The target is a Cyanovirin-N domain-containing protein from Aspergillaceae.

Target sequence: MRFTSTFLILAAAMGAIAAPNAEPVQLEARDERISVDICSGVNLGNCINIGIYTQHQCYNLNGSPVNDNVKSVRIPNGYRCRFWDSTKCNGGGTGDIQAPGNNNINGGSLSSIKCYKN

Starting nanobody, numbered sequentially along the chain: DVQLQASGGGSVQAGGSLRLSCVASQNILSFQKLGWYRQVPGSQRERVALINKRGILYAGSVEGRFTISRDNAKNSIYLQMNNLKPEDSAVYYCRAIGDDSYWGQGTQVTVSS

All structures and changes in binding described here were computed, and none was checked by experiment.

## Design 1: R54S and D100N

Nanobody R54, in CDR2, hydrogen-bonded to the backbone of target P65 and N67 and lay against D68 and N69. In CDR3, D100 hydrogen-bonded to target N90. With both replaced, predicted affinity was about the same, and the starting nanobody remained the incumbent. S54 made no lasting contact, while N100 kept the bond to N90. Either the arginine was dispensable here or the other replacement offset its loss.

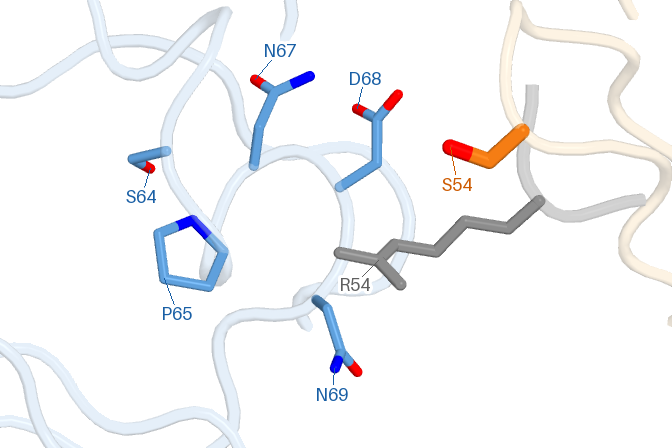
R54S near target P65, N67, D68 and N69, with the old side chain gray, the new one orange and target residues blue. Dashes in these pictures mark polar contacts in a single prediction; the description keeps to bonds found in a majority of the models.

## Design 2: L57S and I97H

L57 in CDR2 rested on target G108, and I97 in CDR3 on target D85 and S86. This design ranked far lower and was discarded. It had no reliable modelled pose. Losing hydrophobic packing in both loops may have been too costly, but neither replacement can be singled out.

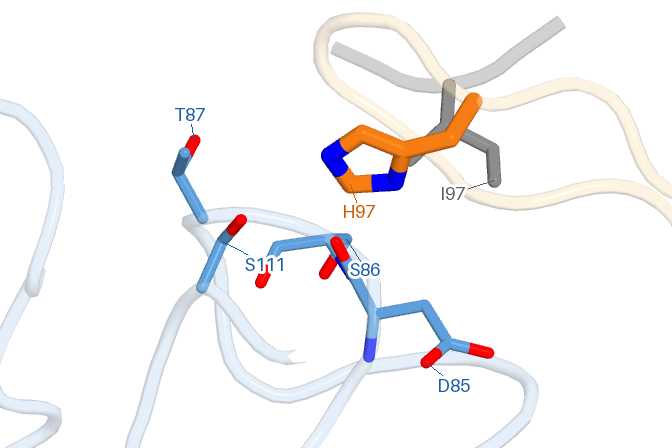
I97H near target D85, S86, T87 and S111.

## Design 3: I97V

This replacement trimmed one carbon from the isoleucine lying against target D85 and S86. Predicted affinity fell, so I97 stayed. Valine still touched both residues, but nanobody D99 lost its backbone hydrogen bond with target K88. The fuller side chain probably filled the space better and helped position CDR3.

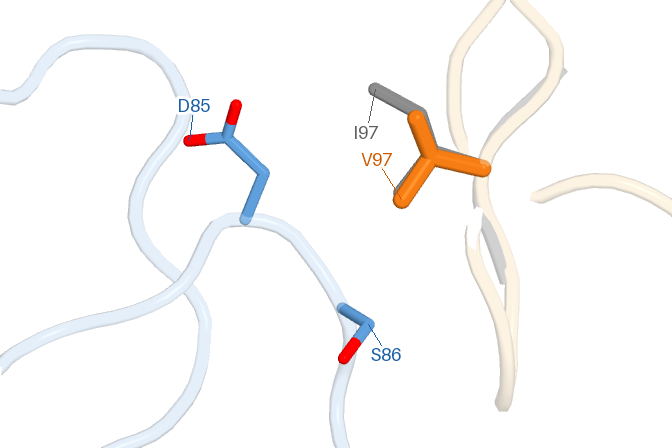
I97V beside target D85 and S86.

## Design 4: Q32L and D100N

Q32, in CDR1, only grazed target N62 and T87, while D100 bonded to target N90. The pair was predicted to strengthen binding, and this design became the incumbent. L32 remained peripheral and N100 kept the bond. Nanobody R47 gained packing against target G108 and S109, and D99 traded its backbone bond with target K88 for one to N90. These shifts also appeared in design 1 without a gain, so the contacts do not explain the result.

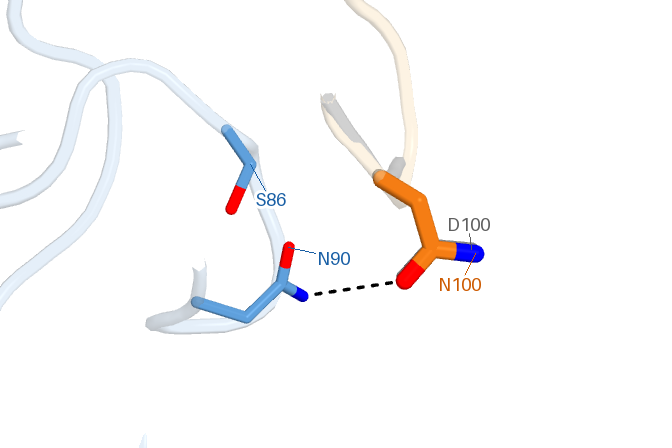
D100N beside target S86 and N90.

## Design 5: K53S and N100D

K53 in CDR2 had no persistent contact with the target, and N100, bonded to target N90, was returned to aspartate. Predicted affinity rose, making this the incumbent. S53 hydrogen-bonded to target N67 and D68, also using its backbone to reach D68, and D100 held the bond to N90. A short hydroxyl side chain plausibly suited this polar loop better than a long lysine, though its effect was not isolated.

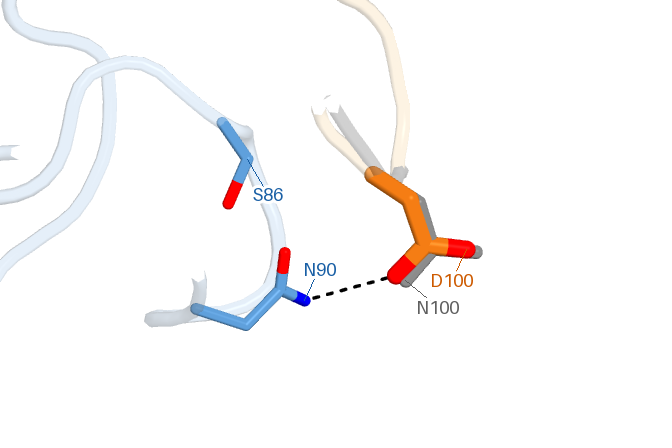
N100D beside target S86 and N90.

## Design 6: L32N and G98Q

L32 brushed target N62 and T87, and G98 in CDR3 formed a backbone-to-backbone hydrogen bond with T87. The design was predicted to bind much worse and was dropped. N32 had no regular contact, and Q98 only skimmed target S86 and T87, without the backbone bond. Nanobody D99 also lost its bond to target N90. Glutamine may have been too large for this close approach between the chains.

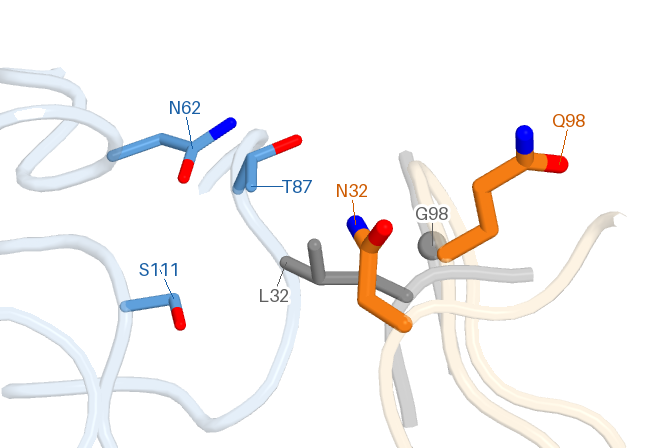
G98Q and L32N near target N62, T87 and S111.

## Design 7: S53V and R54F

S53 bonded to target N67 and D68, and R54 to the backbone of target P65 and N67. Predicted affinity fell steeply, and the incumbent stood. No dependable pose emerged. Neither valine nor phenylalanine has a side chain that can hydrogen-bond, so together they were probably a poor match for this polar loop.

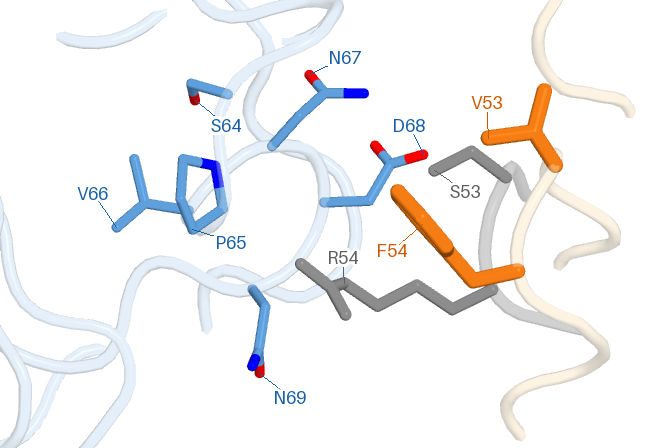
R54F and S53V, laid onto the earlier design's pose, near target residues S64 to N69.

## Design 8: N52R

N52, in CDR2, lay against target D68 and hydrogen-bonded to the backbone of G108. The arginine variant ranked higher and took over as the incumbent. R52 preserved those contacts and added a bond to the D68 backbone, while nanobody S53 gave up its bonds to D68. Arginine's reach and multiple donors likely let it bridge the target loops, and its positive charge may have suited the acidic neighbourhood.

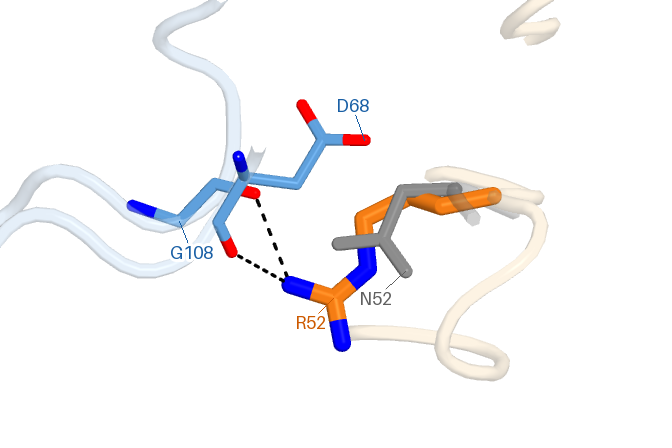
N52R beside target D68 and G108.

## Design 9: D99E

D99 in CDR3 formed a salt bridge with target K88 and hydrogen bonds to T87 and N90. Lengthening it left predicted affinity essentially unchanged, so D99 was retained. E99 kept the salt bridge and lost the T87 bond, while its backbone bonded to target S86, K88 and N90. Either acid apparently could serve the flexible lysine.

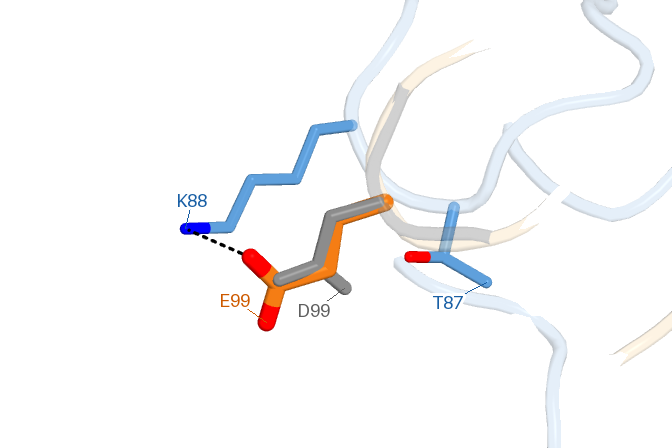
D99E beside target T87 and K88.

## Design 10: L32H and I97T

L32 sat at the fringe of target N62 and T87, and I97 lay on D85 and S86. This design was predicted to bind worse and was set aside. H32 now packed against T87, and T97 still touched D85 and S86, so the contacts gave no clear cause. As in design 3, a smaller residue at 97 may have fitted less snugly.

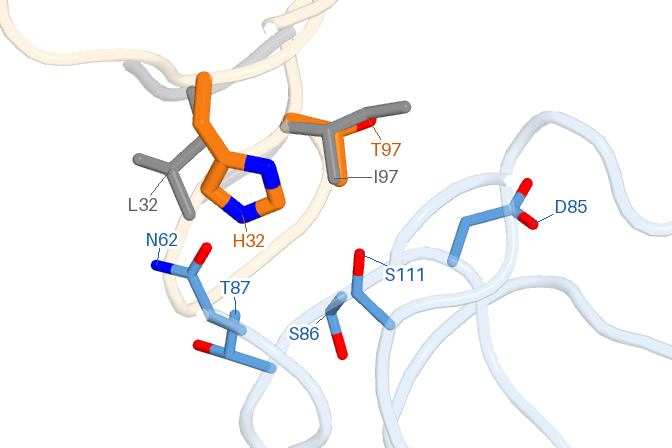
I97T and L32H near target N62, D85, S86, T87 and S111.

## Design 11: R54K and D99Y

R54 bonded to the backbone of target P65 and N67 and touched N69, while D99 paired with target K88 and bonded to T87 and N90. Predicted affinity was far lower, and neither replacement was kept. K54 reproduced the arginine's contacts, but Y99 merely leaned on K88, without the salt bridge or hydrogen bonds. That makes loss of the acid the likelier cause.

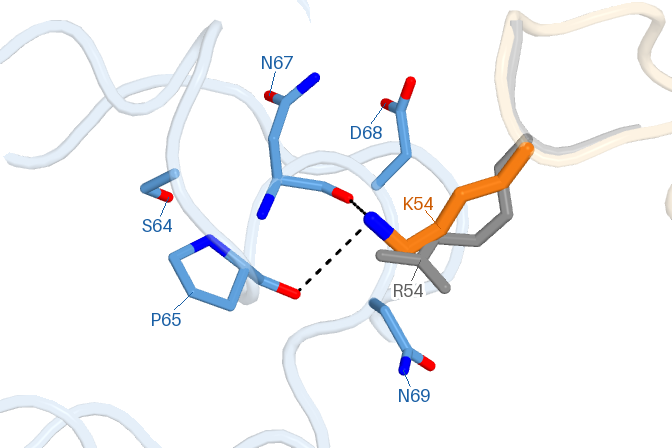
R54K near target P65, N67, D68 and N69.

## Design 12: L50N and S101Y

L50 in CDR2 packed against target S109, and S101 in CDR3 lightly touched target S86 and N90. The pair was predicted to weaken binding greatly, leaving the incumbent in place. The complex could not be modelled with confidence. Lost leucine packing, crowding by the tyrosine, or both could have been responsible.

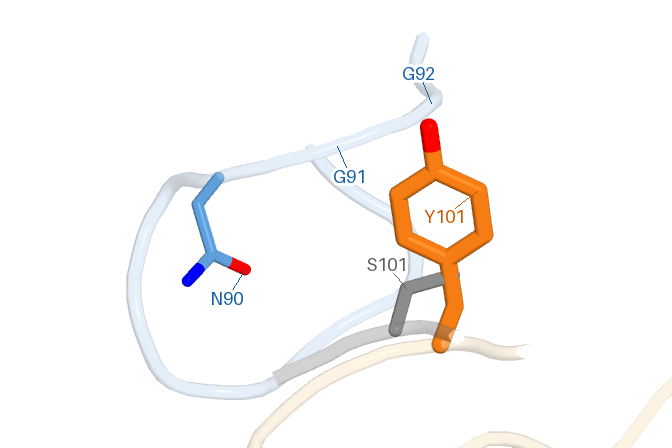
S101Y near target N90, G91 and G92.

## Design 13: G98S and D100N

G98 bonded through its backbone to target T87, and D100 bonded to target N90. The design ranked about level with the incumbent, which was kept. S98 maintained the backbone pairing and added further bonding to T87, while nanobody D99 lost its own bond to that residue. N100 still reached N90. A small side chain at 98 therefore seemed tolerable, at least alongside N100.

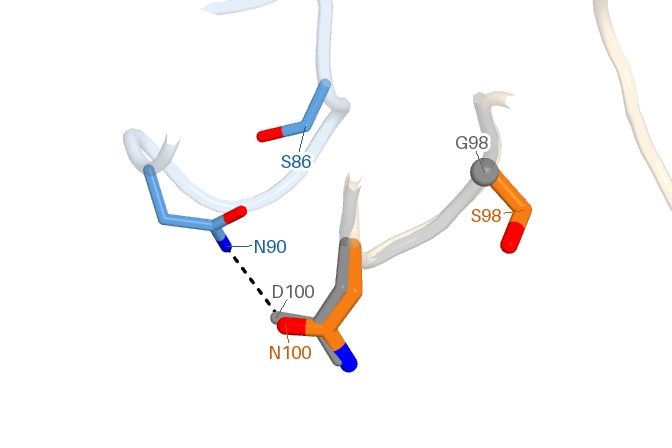
G98S and D100N near target S86 and N90.

## Design 14: S30I and R52N

S30, in CDR1, had no stable target contact, whereas R52 linked the backbones of target D68 and G108. Predicted affinity fell, and the design was not adopted. I30 also stayed clear of the target. N52 lacked the bond to the D68 backbone, although nanobody S53 recovered its bonds to D68. This mirrored design 8, suggesting that the cost came from giving up arginine.

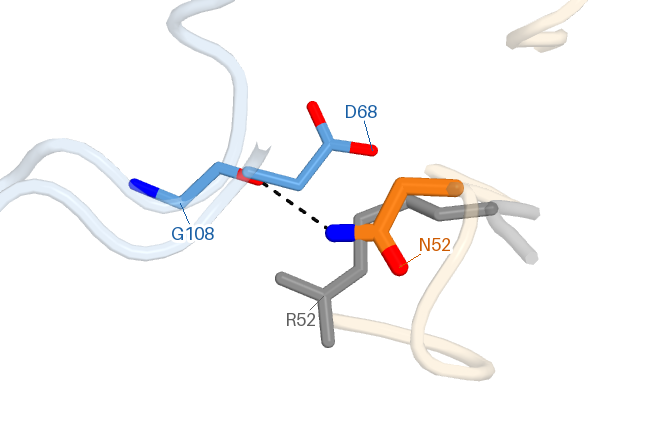
R52N beside target D68 and G108.

## Design 15: R52P

Here the arginine bridging target D68 and G108 was replaced alone. The design ranked much lower, so R52 stayed. Proline touched D68 but made no hydrogen bonds. Nanobody R47 also lost its bond to target N106, and R54 its bond to N67. Beyond lacking donors, the rigid ring may have distorted CDR2.

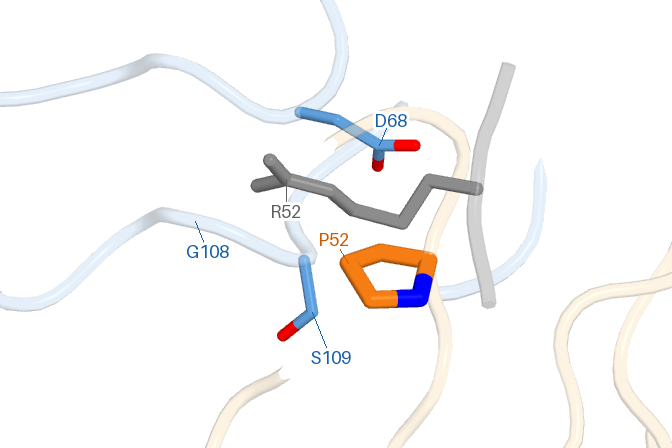
R52P near target D68, G108 and S109.

## Design 16: L32H and L50T

L32 made glancing contact with target N62 and T87, and L50 rested on target S109. Predicted affinity dropped sharply, and the incumbent remained. H32 again packed against T87, but T50 no longer held any contact, and nanobody R47 lost its packing on S109. Since design 10 carried H32 with a milder decline, shortening L50 was probably the larger problem.

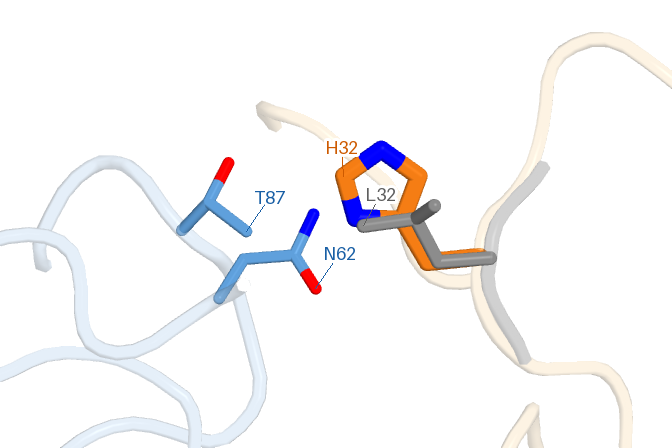
L32H beside target N62 and T87.

## Design 17: L32A and I97A

L32 lay at the edge of target N62 and T87, and I97 covered D85 and S86. The double alanine design was predicted to bind far worse and was discarded. A32 lost contact, and A97 reached only D85. Nanobody Y37 gained a bond to target D85, but K33 and D99 lost bonds to target S109 and N90, respectively. Removing so much bulk likely loosened the fit.

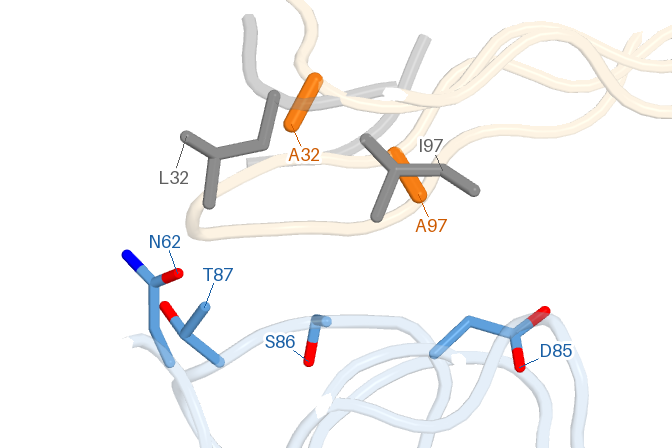
I97A and L32A near target N62, D85, S86 and T87.

## Design 18: R54A and G98A

R54 bonded to the backbone of target P65 and N67, and G98 to that of target T87. The design ranked lower and did not displace the incumbent. A54 had no sustained contact, while A98 kept the backbone bond. The missing arginine contacts may explain the decline, but design 1 lost them without a net penalty, so the added methyl at 98 could also have mattered.

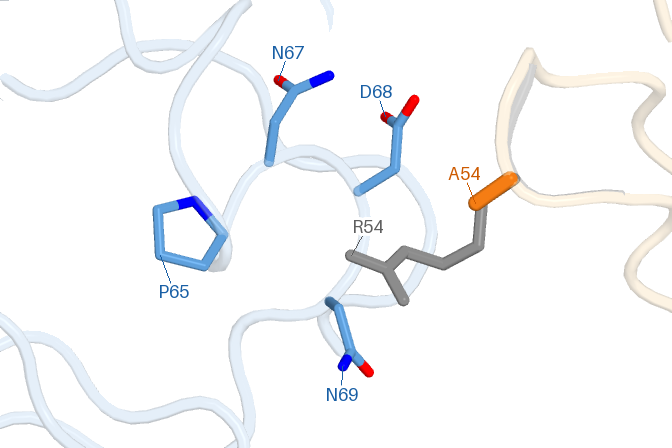
R54A near target P65, N67, D68 and N69.

## Design 19: L57Y and S101L

L57 lay against target G108, and S101 just reached target S86 and N90. Predicted affinity was much lower, so the design was dropped. No trustworthy pose was obtained. Both replacements added bulk and may have crowded the interface, although their effects could not be separated.

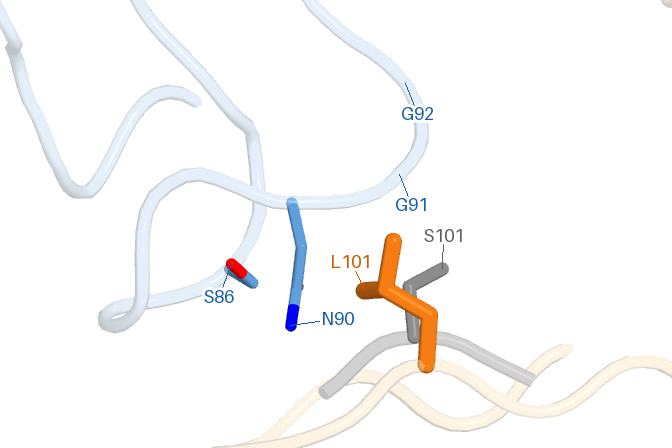
S101L near target S86, N90, G91 and G92.

## What this target wants from a binder

The best was design 8, which carried Q32L, N52R and K53S and was predicted to bind far better than the starting nanobody, with a confidently modelled interface.

Final sequence: DVQLQASGGGSVQAGGSLRLSCVASQNILSFLKLGWYRQVPGSQRERVALIRSRGILYAGSVEGRFTISRDNAKNSIYLQMNNLKPEDSAVYYCRAIGDDSYWGQGTQVTVSS

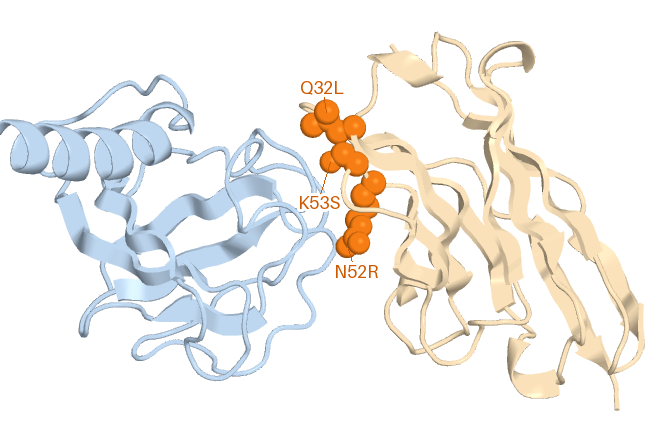
The whole final complex, with the target pale blue, the nanobody pale orange and side chains that differ from the start as orange spheres.

The predictions favor complementary charges on a polar surface made mostly of loops. Nanobody K33 and R95 formed salt bridges with target D68 and D85, respectively, and R47 hydrogen-bonded to target N106 and S109, though none of these was varied. Nanobody position 99 appears to need an acid, D or E, facing target K88.

In CDR2, the predictions favor arginine at 52, bridging the backbones of target D68 and G108. Arginine or lysine at 54 reached the backbone of target P65 and N67, with less certain benefit. L32 and S53 are worth keeping, although each arrived with another replacement and neither was a main contact in the final model.

For packing, the models prefer nanobody I97 against target D85 and S86, and probably L50 and L57 against target S109 and G108, where the evidence came only from paired replacements. Glycine or serine at 98 preserved the backbone bond to target T87, and either D or N at 100 bonded to target N90.

The predictions argue against proline at 52 and a smaller side chain at 97. Less directly, they disfavor losing the acid at 99, shortening L50, placing hydrophobic residues at both 53 and 54, and adding large side chains at 98 or 101.